# A minibinder against the DNA helicase UvrD

The binder covered a largely hydrophobic surface of UvrD from the TACK group, possibly a single domain of that protein. The surface ran from the N-terminal strand across neighbouring strands and loops, with charged residues along its margins.

Target sequence: MLFFADLHIHSKYSRATSSSMDLPILYSFAKVKGLNLLGTGDFSHPKWLKEVKEQLEQINDSGFYVLKGKGDVYFLLTNEVSTNFQFEKETKKIHHLLIVESFDVVDQVNEAISKYGDLKSDGRPVLNCTPAELVETIMELDRNILIVPAHIWTSWFGAL

Starting design, 86 residues: GLAPFADAVVAPAPYDDDDDDDERLVVVIKEPEGDDEESRRRDRREARRALREFLRRDGVDDVDDDVDDAISDAIADFFARLFAKL

Folding the sequences together gives this model.
Amino acid sequence: MLFFADLHIHSKYSRATSSSMDLPILYSFAKVKGLNLLGTGDFSHPKWLKEVKEQLEQINDSGFYVLKGKGDVYFLLTNEVSTNFQFEKETKKIHHLLIVESFDVVDQVNEAISKYGDLKSDGRPVLNCTPAELVETIMELDRNILIVPAHIWTSWFGAL
Amino acid sequence: GLAPFADAVVAPAPYDDDDDDDERLVVVIKEPEGDDEESRRRDRREARRALREFLRRDGVDDVDDDVDDAISDAIADFFARLFAKL
């Protein structure tokens, strides 16, 4: 069996995203595109997280979630964040995709990163820290969190 | 089950005007059909072929991004752990 996922998804609370991009629309998108799994995106945004917690239910003790009553498309709890920092006298902005297995860990991540930036304005927060500071903060909470650099093909991140 | 194979590519989103936020991370995950080397090679070939066809159907003609092997391995390990909990 083949399983197709798109893990870099944004909600209606992200810039440059349709204001109608809610969980039922994401479910319909997955059905049309032949995707079995989506990232929720934007779990750092308090309004989106409330909707996610209200509408998704966990499958057993796994990191997979389903829309209530719709068990044929899976969700993972995901969020893109950017780190805004200085390197060699240049301002750098590097994006990271966070993939988290439970709402309890999401809440801990949100609390820990809130010291670096505003989480309420956009589903993709800008964090005033280095990538190393982000990774250190995240790994202290739960080593099972997957951190994928967005632009994972970029020579800057690949050189590190 | 057996450890799944996973492969991942980055695909551009339509109408992205240049910066950063619209790239997609598309992953294919293949449930293993056996635990021997030939079965794993067949699973890998099938998964990669299916991913290329999926992206082509979605209007992505050329998938030129090689995801770093370490990142692909981390993604595969992550999904192997998640599927074990189902």
């Amino acid at each position: 069996m083949l399983f197709f996922a798109d893990l870099h998804i944004h909600s209606k609370y992200s810039r440059a995203t349709s204001s109608s991009m809610d969980l039922p629309i994401l479910y319909s998108f997955a059905k049309v595109k032949g995707l079995n799994l989506l990232g929720t995106g934007d779990f750092s945004h308090p309004k989106w997280l409330k909707e996610v917690k209200e509408q998704l239910e966990q499958i057993n003790d796994s990191g997979f979630y389903v829309l209530k009553g719709k068990g044929d498309v899976y969700f993972l709890l995901t969020n893109e964040v950017s780190t805004n920092f200085q390197f060699e006298k240049e301002t750098k902005k590097i994006h990271h995709l966070l993939i988290v297995e439970s709402f309890d860990v999401v809440d801990q991540v949100n609390e820990a990163i809130s010291k670096y930036g505003d989480l309420k304005s956009d589903g993709r927060p800008v964090l005033n820290c280095t990538p190393a500071e982000l990774v250190e903060t995240i790994m202290e909470l739960d080593r099972n969190i997957l951190i994928v650099p967005a632009h994972i093909w970029t020579s800057w991140f690949g050189a590190l | 089950g057996l450890a799944p194979f996973a492969d991942a590519v980055v695909a551009p989103a339509p109408y992205d005007d240049d910066d950063d936020d619209d790239e997609r991370l598309v992953v294919v995950i293949k449930e293993p059909e056996g635990d021997d080397e030939e079965s794993r090679r067949r699973d890998r070939r099938e998964a990669r072929r299916a991913l290329r066809e999926f992206l082509r159907r979605d209007g992505v003609d050329d998938v030129d991004d090689d995801v770093d092997d370490a990142i692909s391995d981390a993604i595969a390990d992550f999904f192997a752990r998640l599927f074990a909990k189902l």

The binder's second strand paired with the target's N-terminal strand, flanked by the binder's two helices. Nothing here was measured: the structures were computed, and each verdict on binding was a prediction drawn from the modelled interface. Every trial mutated the incumbent, the best design so far, and was compared with it.

## The paired strand and its flanking helices

Trial 1, Ile29→Ser/Leu51→Gln/Phe83→Tyr, reduced predicted binding. On the binder's second strand, Ser29 kept the backbone hydrogen bond to target Phe3 but lost isoleucine's packing against it. Gln51, in the first helix, gave up a marginal contact, while Tyr83, in the second, still lay against target Phe3 and Phe64. Lost packing at 29 was a plausible cause, though the pose also shifted.

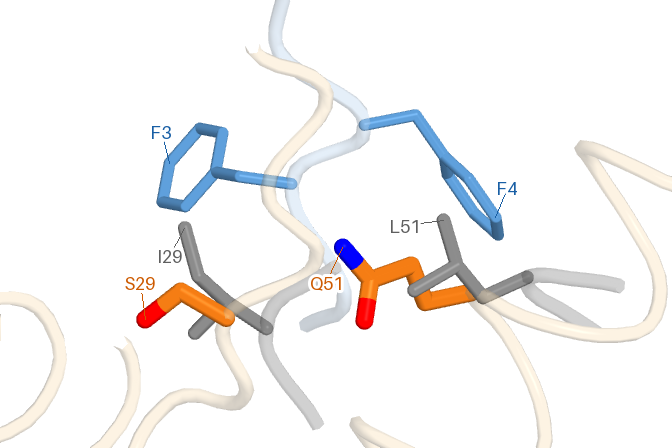
Ile29→Ser and Leu51→Gln near target Phe3 and Phe4, with old side chains gray, new ones orange and target residues blue. The close-ups each come from a single predicted structure, whose polar contacts are dashed; the discussion ignores those that don't recur across predictions.

With Val26→Ile/Ile29→Lys/Ala47→Met, trial 2 lowered predicted binding. The pose moved: binder Ile26 took up contacts with target Ala5 and Leu7, binder Leu25 lost its hold on Leu7, and Lys29 left target Phe3 for Leu2. Met47 found no steady partner. The strand pairing appeared to have slipped, which could not be pinned on one mutation.

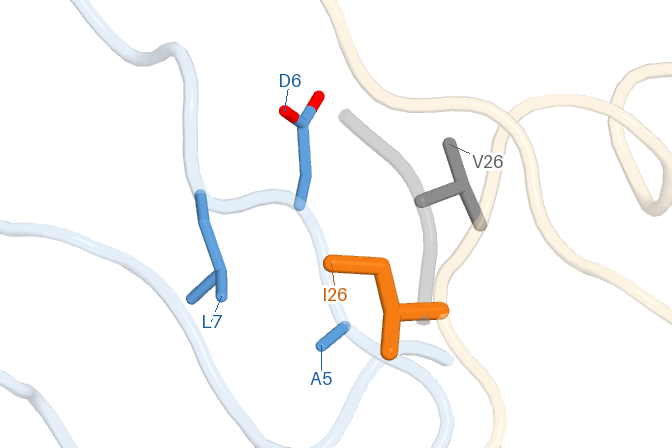
Val26→Ile beside target Ala5, Asp6 and Leu7.

In trial 3, Phe54→Glu/Ile71→Leu/Phe78→Gln, predicted binding was greatly reduced. The complex could not be modelled with confidence, so new contacts were unknown. Binder Phe54 had rested on target Phe4, Lys33 and Leu35, Ile71 on Pro149 and Ile152, and Phe78 on Ile99, Glu101 and Leu146. Putting polar groups in place of both rings probably undermined the hydrophobic packing of both helices.

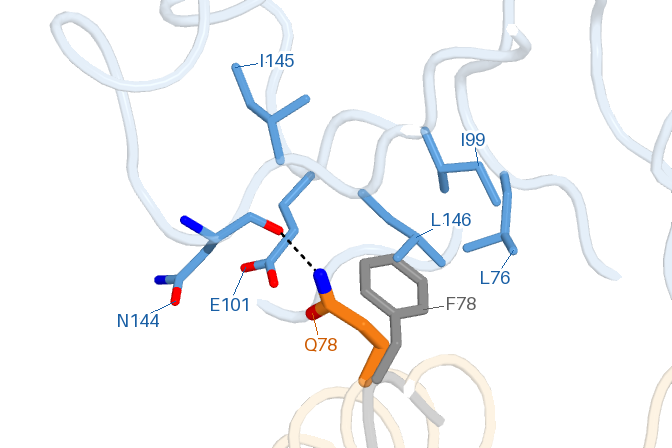
Phe78→Gln among target Leu76, Ile99, Glu101 and Leu146.

Trial 4 made Phe54→Tyr alone, and predicted binding was essentially unchanged. The ring kept its place against target Phe4, Lys33 and Leu35, and a hydrogen bond formed to the Lys33 backbone. Such a bond may only repay the cost of removing water from the new hydroxyl. The starting design remained the incumbent.

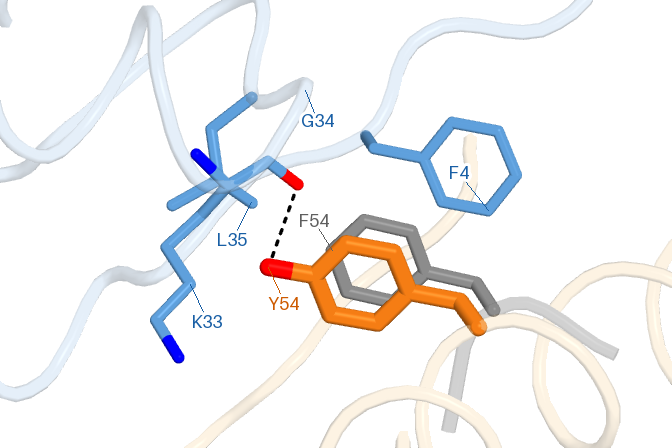
Phe54→Tyr beside target Phe4, Lys33, Gly34 and Leu35.

## The second helix and the loops

Val67→Phe/Leu82→Ser, in trial 5, left predicted binding about level. In the binder loop before the second helix, Phe67 met target Trp153 where valine had met Ile152. The smaller Ser82 retained target Phe64 but let go of Gly63 and Glu101. New packing by binder Ile71 and Phe79 may have offset this.

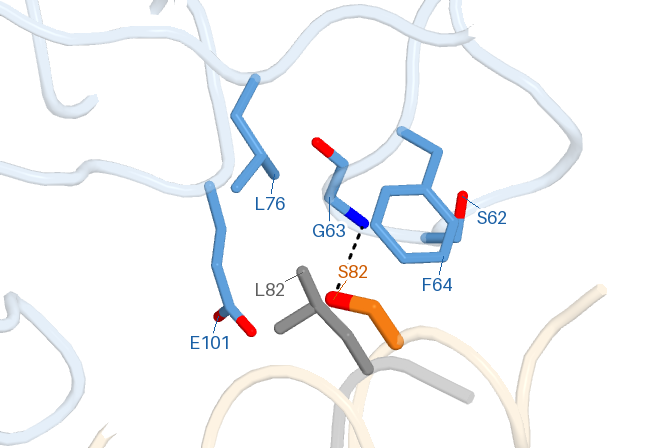
Leu82→Ser near target Gly63, Phe64 and Glu101.

Trial 6 combined Asp19→Ser/Glu23→Leu/Ile71→Ser without appreciably changing predicted binding. At the start of the paired strand, binder Leu23 traded glutamate's hydrogen bond to target His151 for packing on Trp153 and Phe157, keeping the backbone bond to His8. Ser71 lost target Pro149, and binder position 19 stayed unengaged. Hydrophobic contact could apparently substitute for polar contact here.

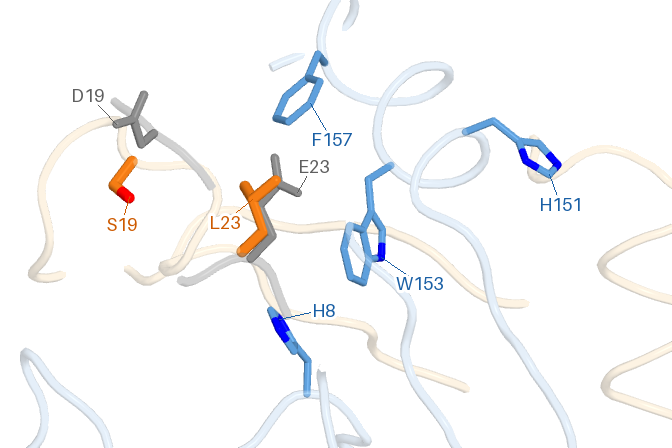
Glu23→Leu and Asp19→Ser, with target His8, His151, Trp153 and Phe157.

Predicted binding also held steady in trial 7, Glu46→Arg/Phe54→Tyr/Ile71→Val. Binder Tyr54 again bonded to the backbone of target Lys33, and Arg46 had no lasting contact. Val71 lost its packing on target Pro149 and Ile152 and only grazed Val148. Together with the serine variant, this suggested that position 71 bore little of the load.

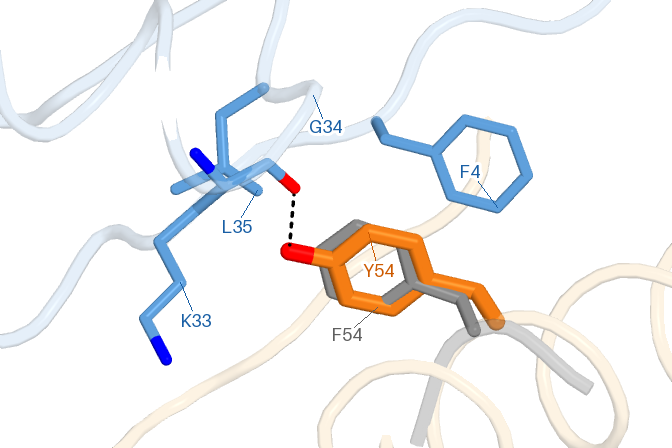
Phe54→Tyr with target Phe4, Lys33 and Leu35.

Trial 8 introduced Ile29→Tyr/Leu86→Phe, with no clear change in predicted binding. Unlike serine and lysine, Tyr29 preserved the packing on target Phe3. At the binder's C-terminus, Phe86 kept target Ile59 and Phe64, reached Tyr74 and made a backbone hydrogen bond to Asn60, while binder Phe79 lost Phe64. Both sites seemed to accommodate a ring without profiting from it.

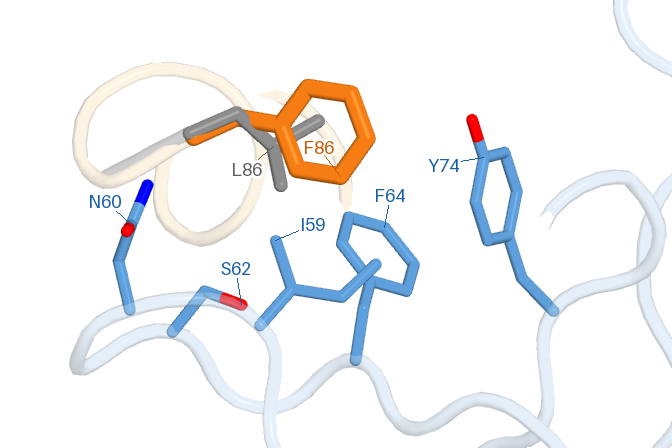
Leu86→Phe among target Ile59, Asn60, Phe64 and Tyr74.

After Asp19→Ile/Asp21→Asn/Arg24→Lys in trial 9, predicted binding stayed much the same. Neutral Asn21, in a binder loop, lost the salt bridges to target Arg15 and Arg124, and Ile19 merely brushed Arg15. Lys24 lay against target Asp6 without arginine's salt bridge, close to the like-charged Lys33. These ion pairs probably contributed little, as is common where water competes for the charges.

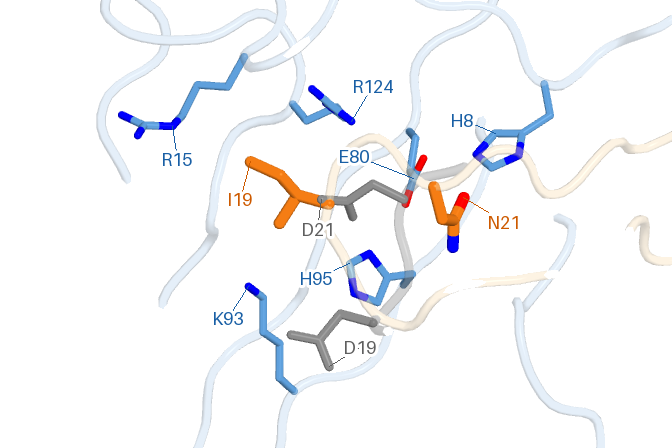
Asp21→Asn and Asp19→Ile, with target His8, Arg15 and Arg124.

## The binder's strands and neighbouring contacts

Trial 10, the single mutation Pro12→Trp, improved predicted binding. Neither residue touched the target steadily from this position in the binder's first strand, so direct contact did not explain the result. The pose shifted, bringing binder Leu2 onto target Phe3 and Tyr74, and binder Glu23 against His8. Removing proline's backbone constraint may have let the binder settle differently. This design became the incumbent.

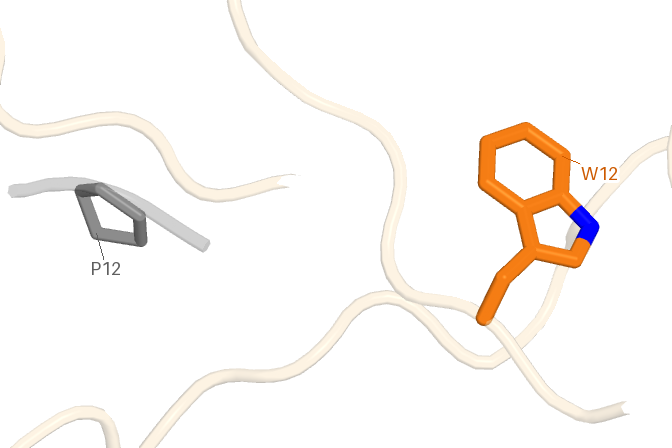
Pro12→Trp, with the old binder superimposed on the new pose and no target residue near enough to draw.

Ile29→Tyr/Ala74→Phe/Arg81→His reduced predicted binding in trial 11. Tyr29 still packed on target Phe3, and in the second helix Phe74 gained packing on target Leu146. The shorter His81 replaced arginine's salt bridge to target Glu101 with a hydrogen bond and lost Asn144. Since Tyr29 had been tolerated earlier, the helix mutations were the likelier causes, perhaps through the accompanying shift in pose.

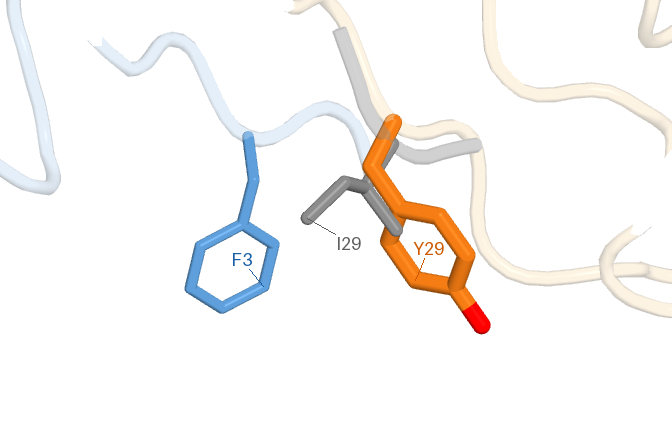
Ile29→Tyr against target Phe3.

Predicted binding fell sharply in trial 12, Leu25→Gly/Ile29→Thr/Lys85→Met. The binder's strand kept its backbone hydrogen bonds, but Gly25 had no side chain to cover target Leu7 and Leu97, and Thr29 no longer packed on Phe3. Met85 also forfeited the salt bridge to target Glu101. Although the mutations were not separated, backbone pairing alone seemed insufficient, and glycine may also have loosened the strand.

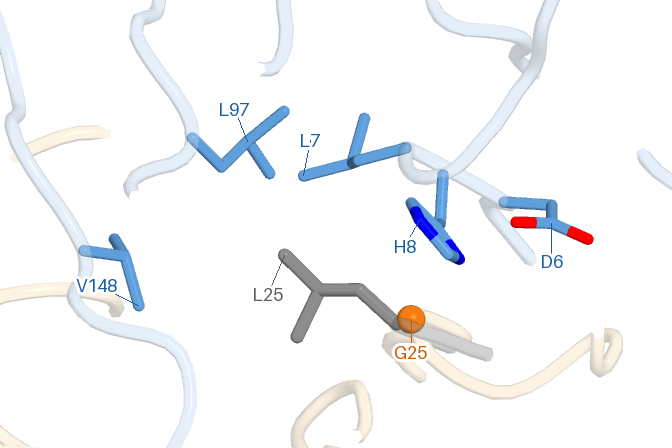
Leu25→Gly near target Leu7, His8 and Leu97.

With Arg24→His/Val26→Ile/Phe54→Tyr, trial 13 improved predicted binding. Binder His24 exchanged the salt bridge to target Asp6 for a hydrogen bond and packing, Ile26 also packed on Asp6, and binder Leu25 gained a backbone bond to it. Tyr54 stayed on target Phe4 and Leu35. A closer fit around Asp6 might explain the gain, but Ile26 had also appeared in a poorer design, and no mutation could take sole credit. All three entered the incumbent.

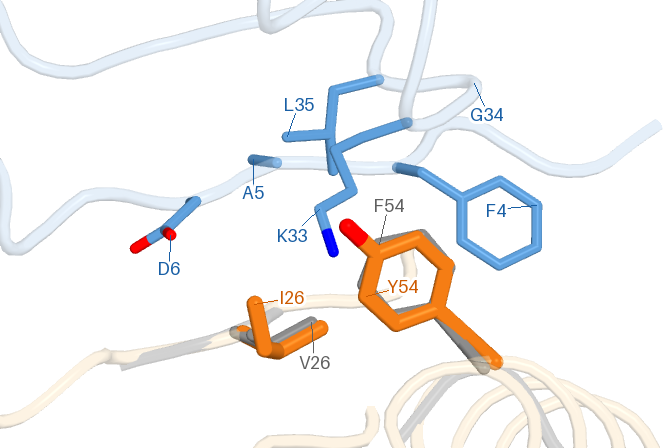
Phe54→Tyr and Val26→Ile, with target Phe4, Asp6, Lys33 and Leu35.

Trial 14 tested Glu23→Arg/Leu25→Ala, and predicted binding declined. Binder Glu23 had nestled against target His8, Ala150 and His151, whereas Arg23 made only a backbone bond to His8. Ala25 still paired with and packed on target Leu7, though with far less side chain to offer, and the pose shifted. Arginine perhaps failed to replace glutamate's contacts as leucine had, but the shrinkage at 25 could also have mattered.

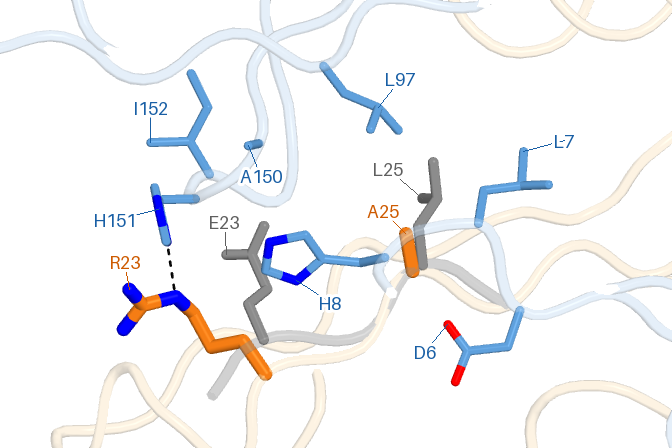
Leu25→Ala and Glu23→Arg beside target Leu7, His8, Ala150 and His151.

## The helix ends and the rim

Lys85→Arg, alone in trial 15, left predicted binding practically unchanged. Near the end of the second helix, Arg85 kept the salt bridge to target Glu101 and swapped packing on Ser62 for a hydrogen bond to the Asp61 backbone. Either positive side chain seemed to serve, and the mutation was not kept.

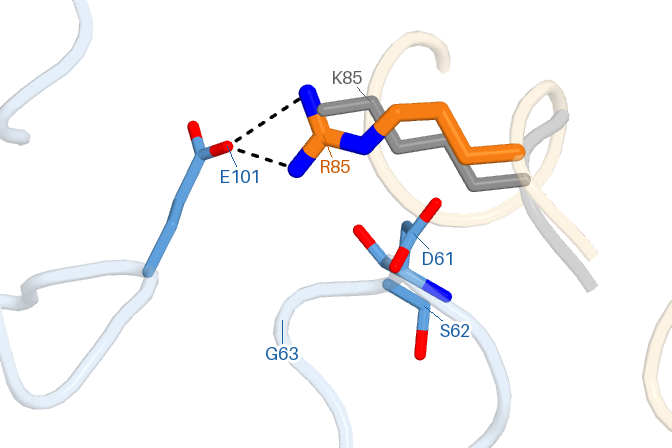
Lys85→Arg with target Asp61, Ser62 and Glu101.

Trial 16 paired Asp58→Gln/Lys85→Arg, and predicted binding improved. At the end of the first helix, Gln58 formed a hydrogen bond to target Lys33 in place of aspartate's salt bridge, while Arg85 still paired with target Glu101. Because Arg85 alone had made no difference, the gain pointed to Gln58, by itself or in combination. A neutral amide may be cheaper to shield from water, though the contacts did not settle the reason. Both mutations were carried forward.

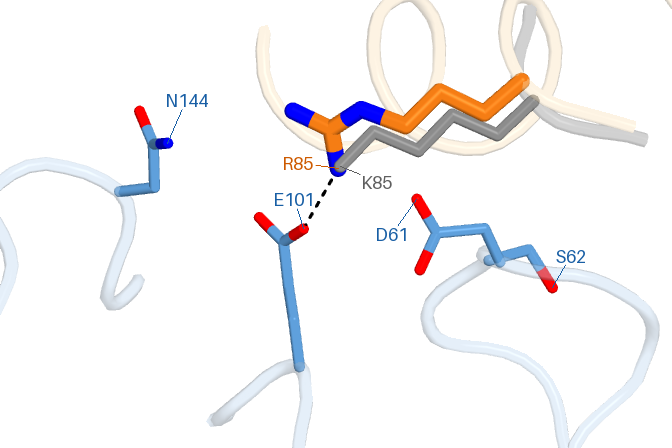
Lys85→Arg near target Asp61, Ser62, Glu101 and Asn144.

In trial 17, Phe5→Lys/Glu31→Arg/Leu86→Gln had no clear effect on predicted binding. Binder loop position 5 remained unengaged, Arg31 only skimmed target Met1, and Gln86 lay on target Phe64 as leucine had. Binder Leu2 lost its packing, while Val28 and Phe78 gained some. These peripheral positions appeared tolerant of polar side chains, and the incumbent stood.

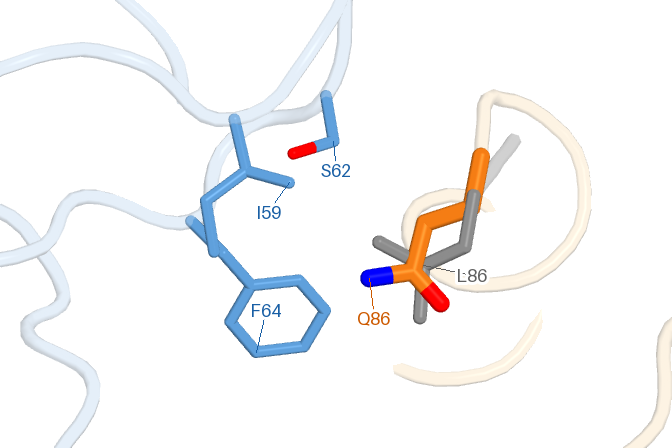
Leu86→Gln beside target Ile59, Ser62 and Phe64.

Pro14→His/Phe78→Ile, in trial 18, greatly reduced predicted binding. His14, on the binder's first strand, lost proline's packing against target Trp153. Ile78 retained target Ile99 and Leu146 but no longer reached Glu101, and binder Leu2 came away from the target. A branched side chain may fill this site less well than a flat ring, consistent with the glutamine variant, although Phe78 was never mutated alone.

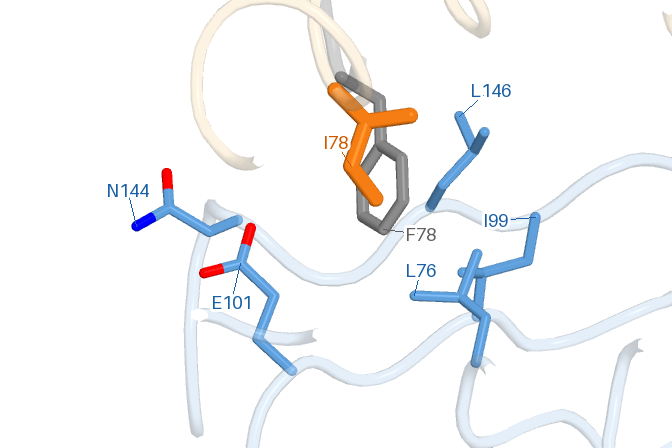
Phe78→Ile among target Ile99, Glu101 and Leu146.

## The whole interface

The best design came from trial 16 and carried Pro12→Trp/Arg24→His/Val26→Ile/Phe54→Tyr/Asp58→Gln/Lys85→Arg. Its predicted binding was greatly improved over the start, and its interface was modelled with confidence. In that model, binder Trp12 had joined Pro14 against target Trp153.

Final design: GLAPFADAVVAWAPYDDDDDDDEHLIVVIKEPEGDDEESRRRDRREARRALREYLRRQGVDDVDDDVDDAISDAIADFFARLFARL

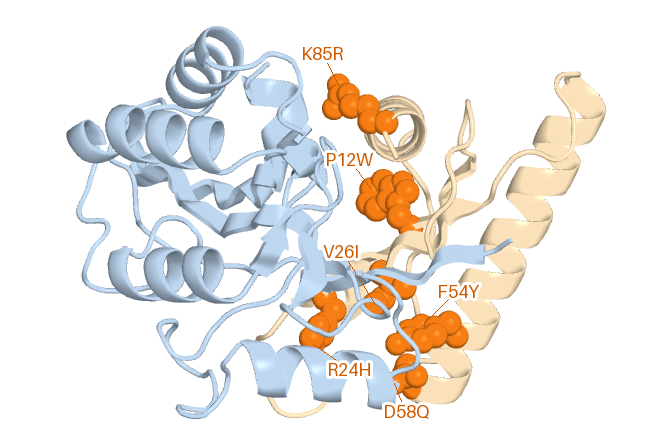
The final complex, target pale blue and binder pale orange, with side chains that differ from the start as orange spheres.

The predictions favored a binder strand paired with target Phe3, Ala5 and Leu7 and backed by substantial hydrophobic side chains: leucine at binder position 25, and isoleucine or tyrosine at 29. Around target Asp6 they favored His24 with Ile26, while glutamate or leucine served at 23. Tryptophan was preferred to proline at 12.

On the helices, the favored designs kept an aromatic ring at 54 against target Phe4 and Leu35, and phenylalanine at 78 against Ile99 and Leu146. Binder Phe79 and Phe83 packed around target Phe64, though neither ring was ever removed. At the rim, the predictions favored Gln58 facing target Lys33, with Arg81 and a positive residue at 85 facing Glu101. Binder positions 19, 21, 71 and 86 looked permissive.

The changes to avoid, all inferred from combined mutations, were shrinking Leu25, placing a small polar residue or lysine at 29, and giving up the ring at 54 or 78. Extra contacts alone did not reliably improve predicted binding.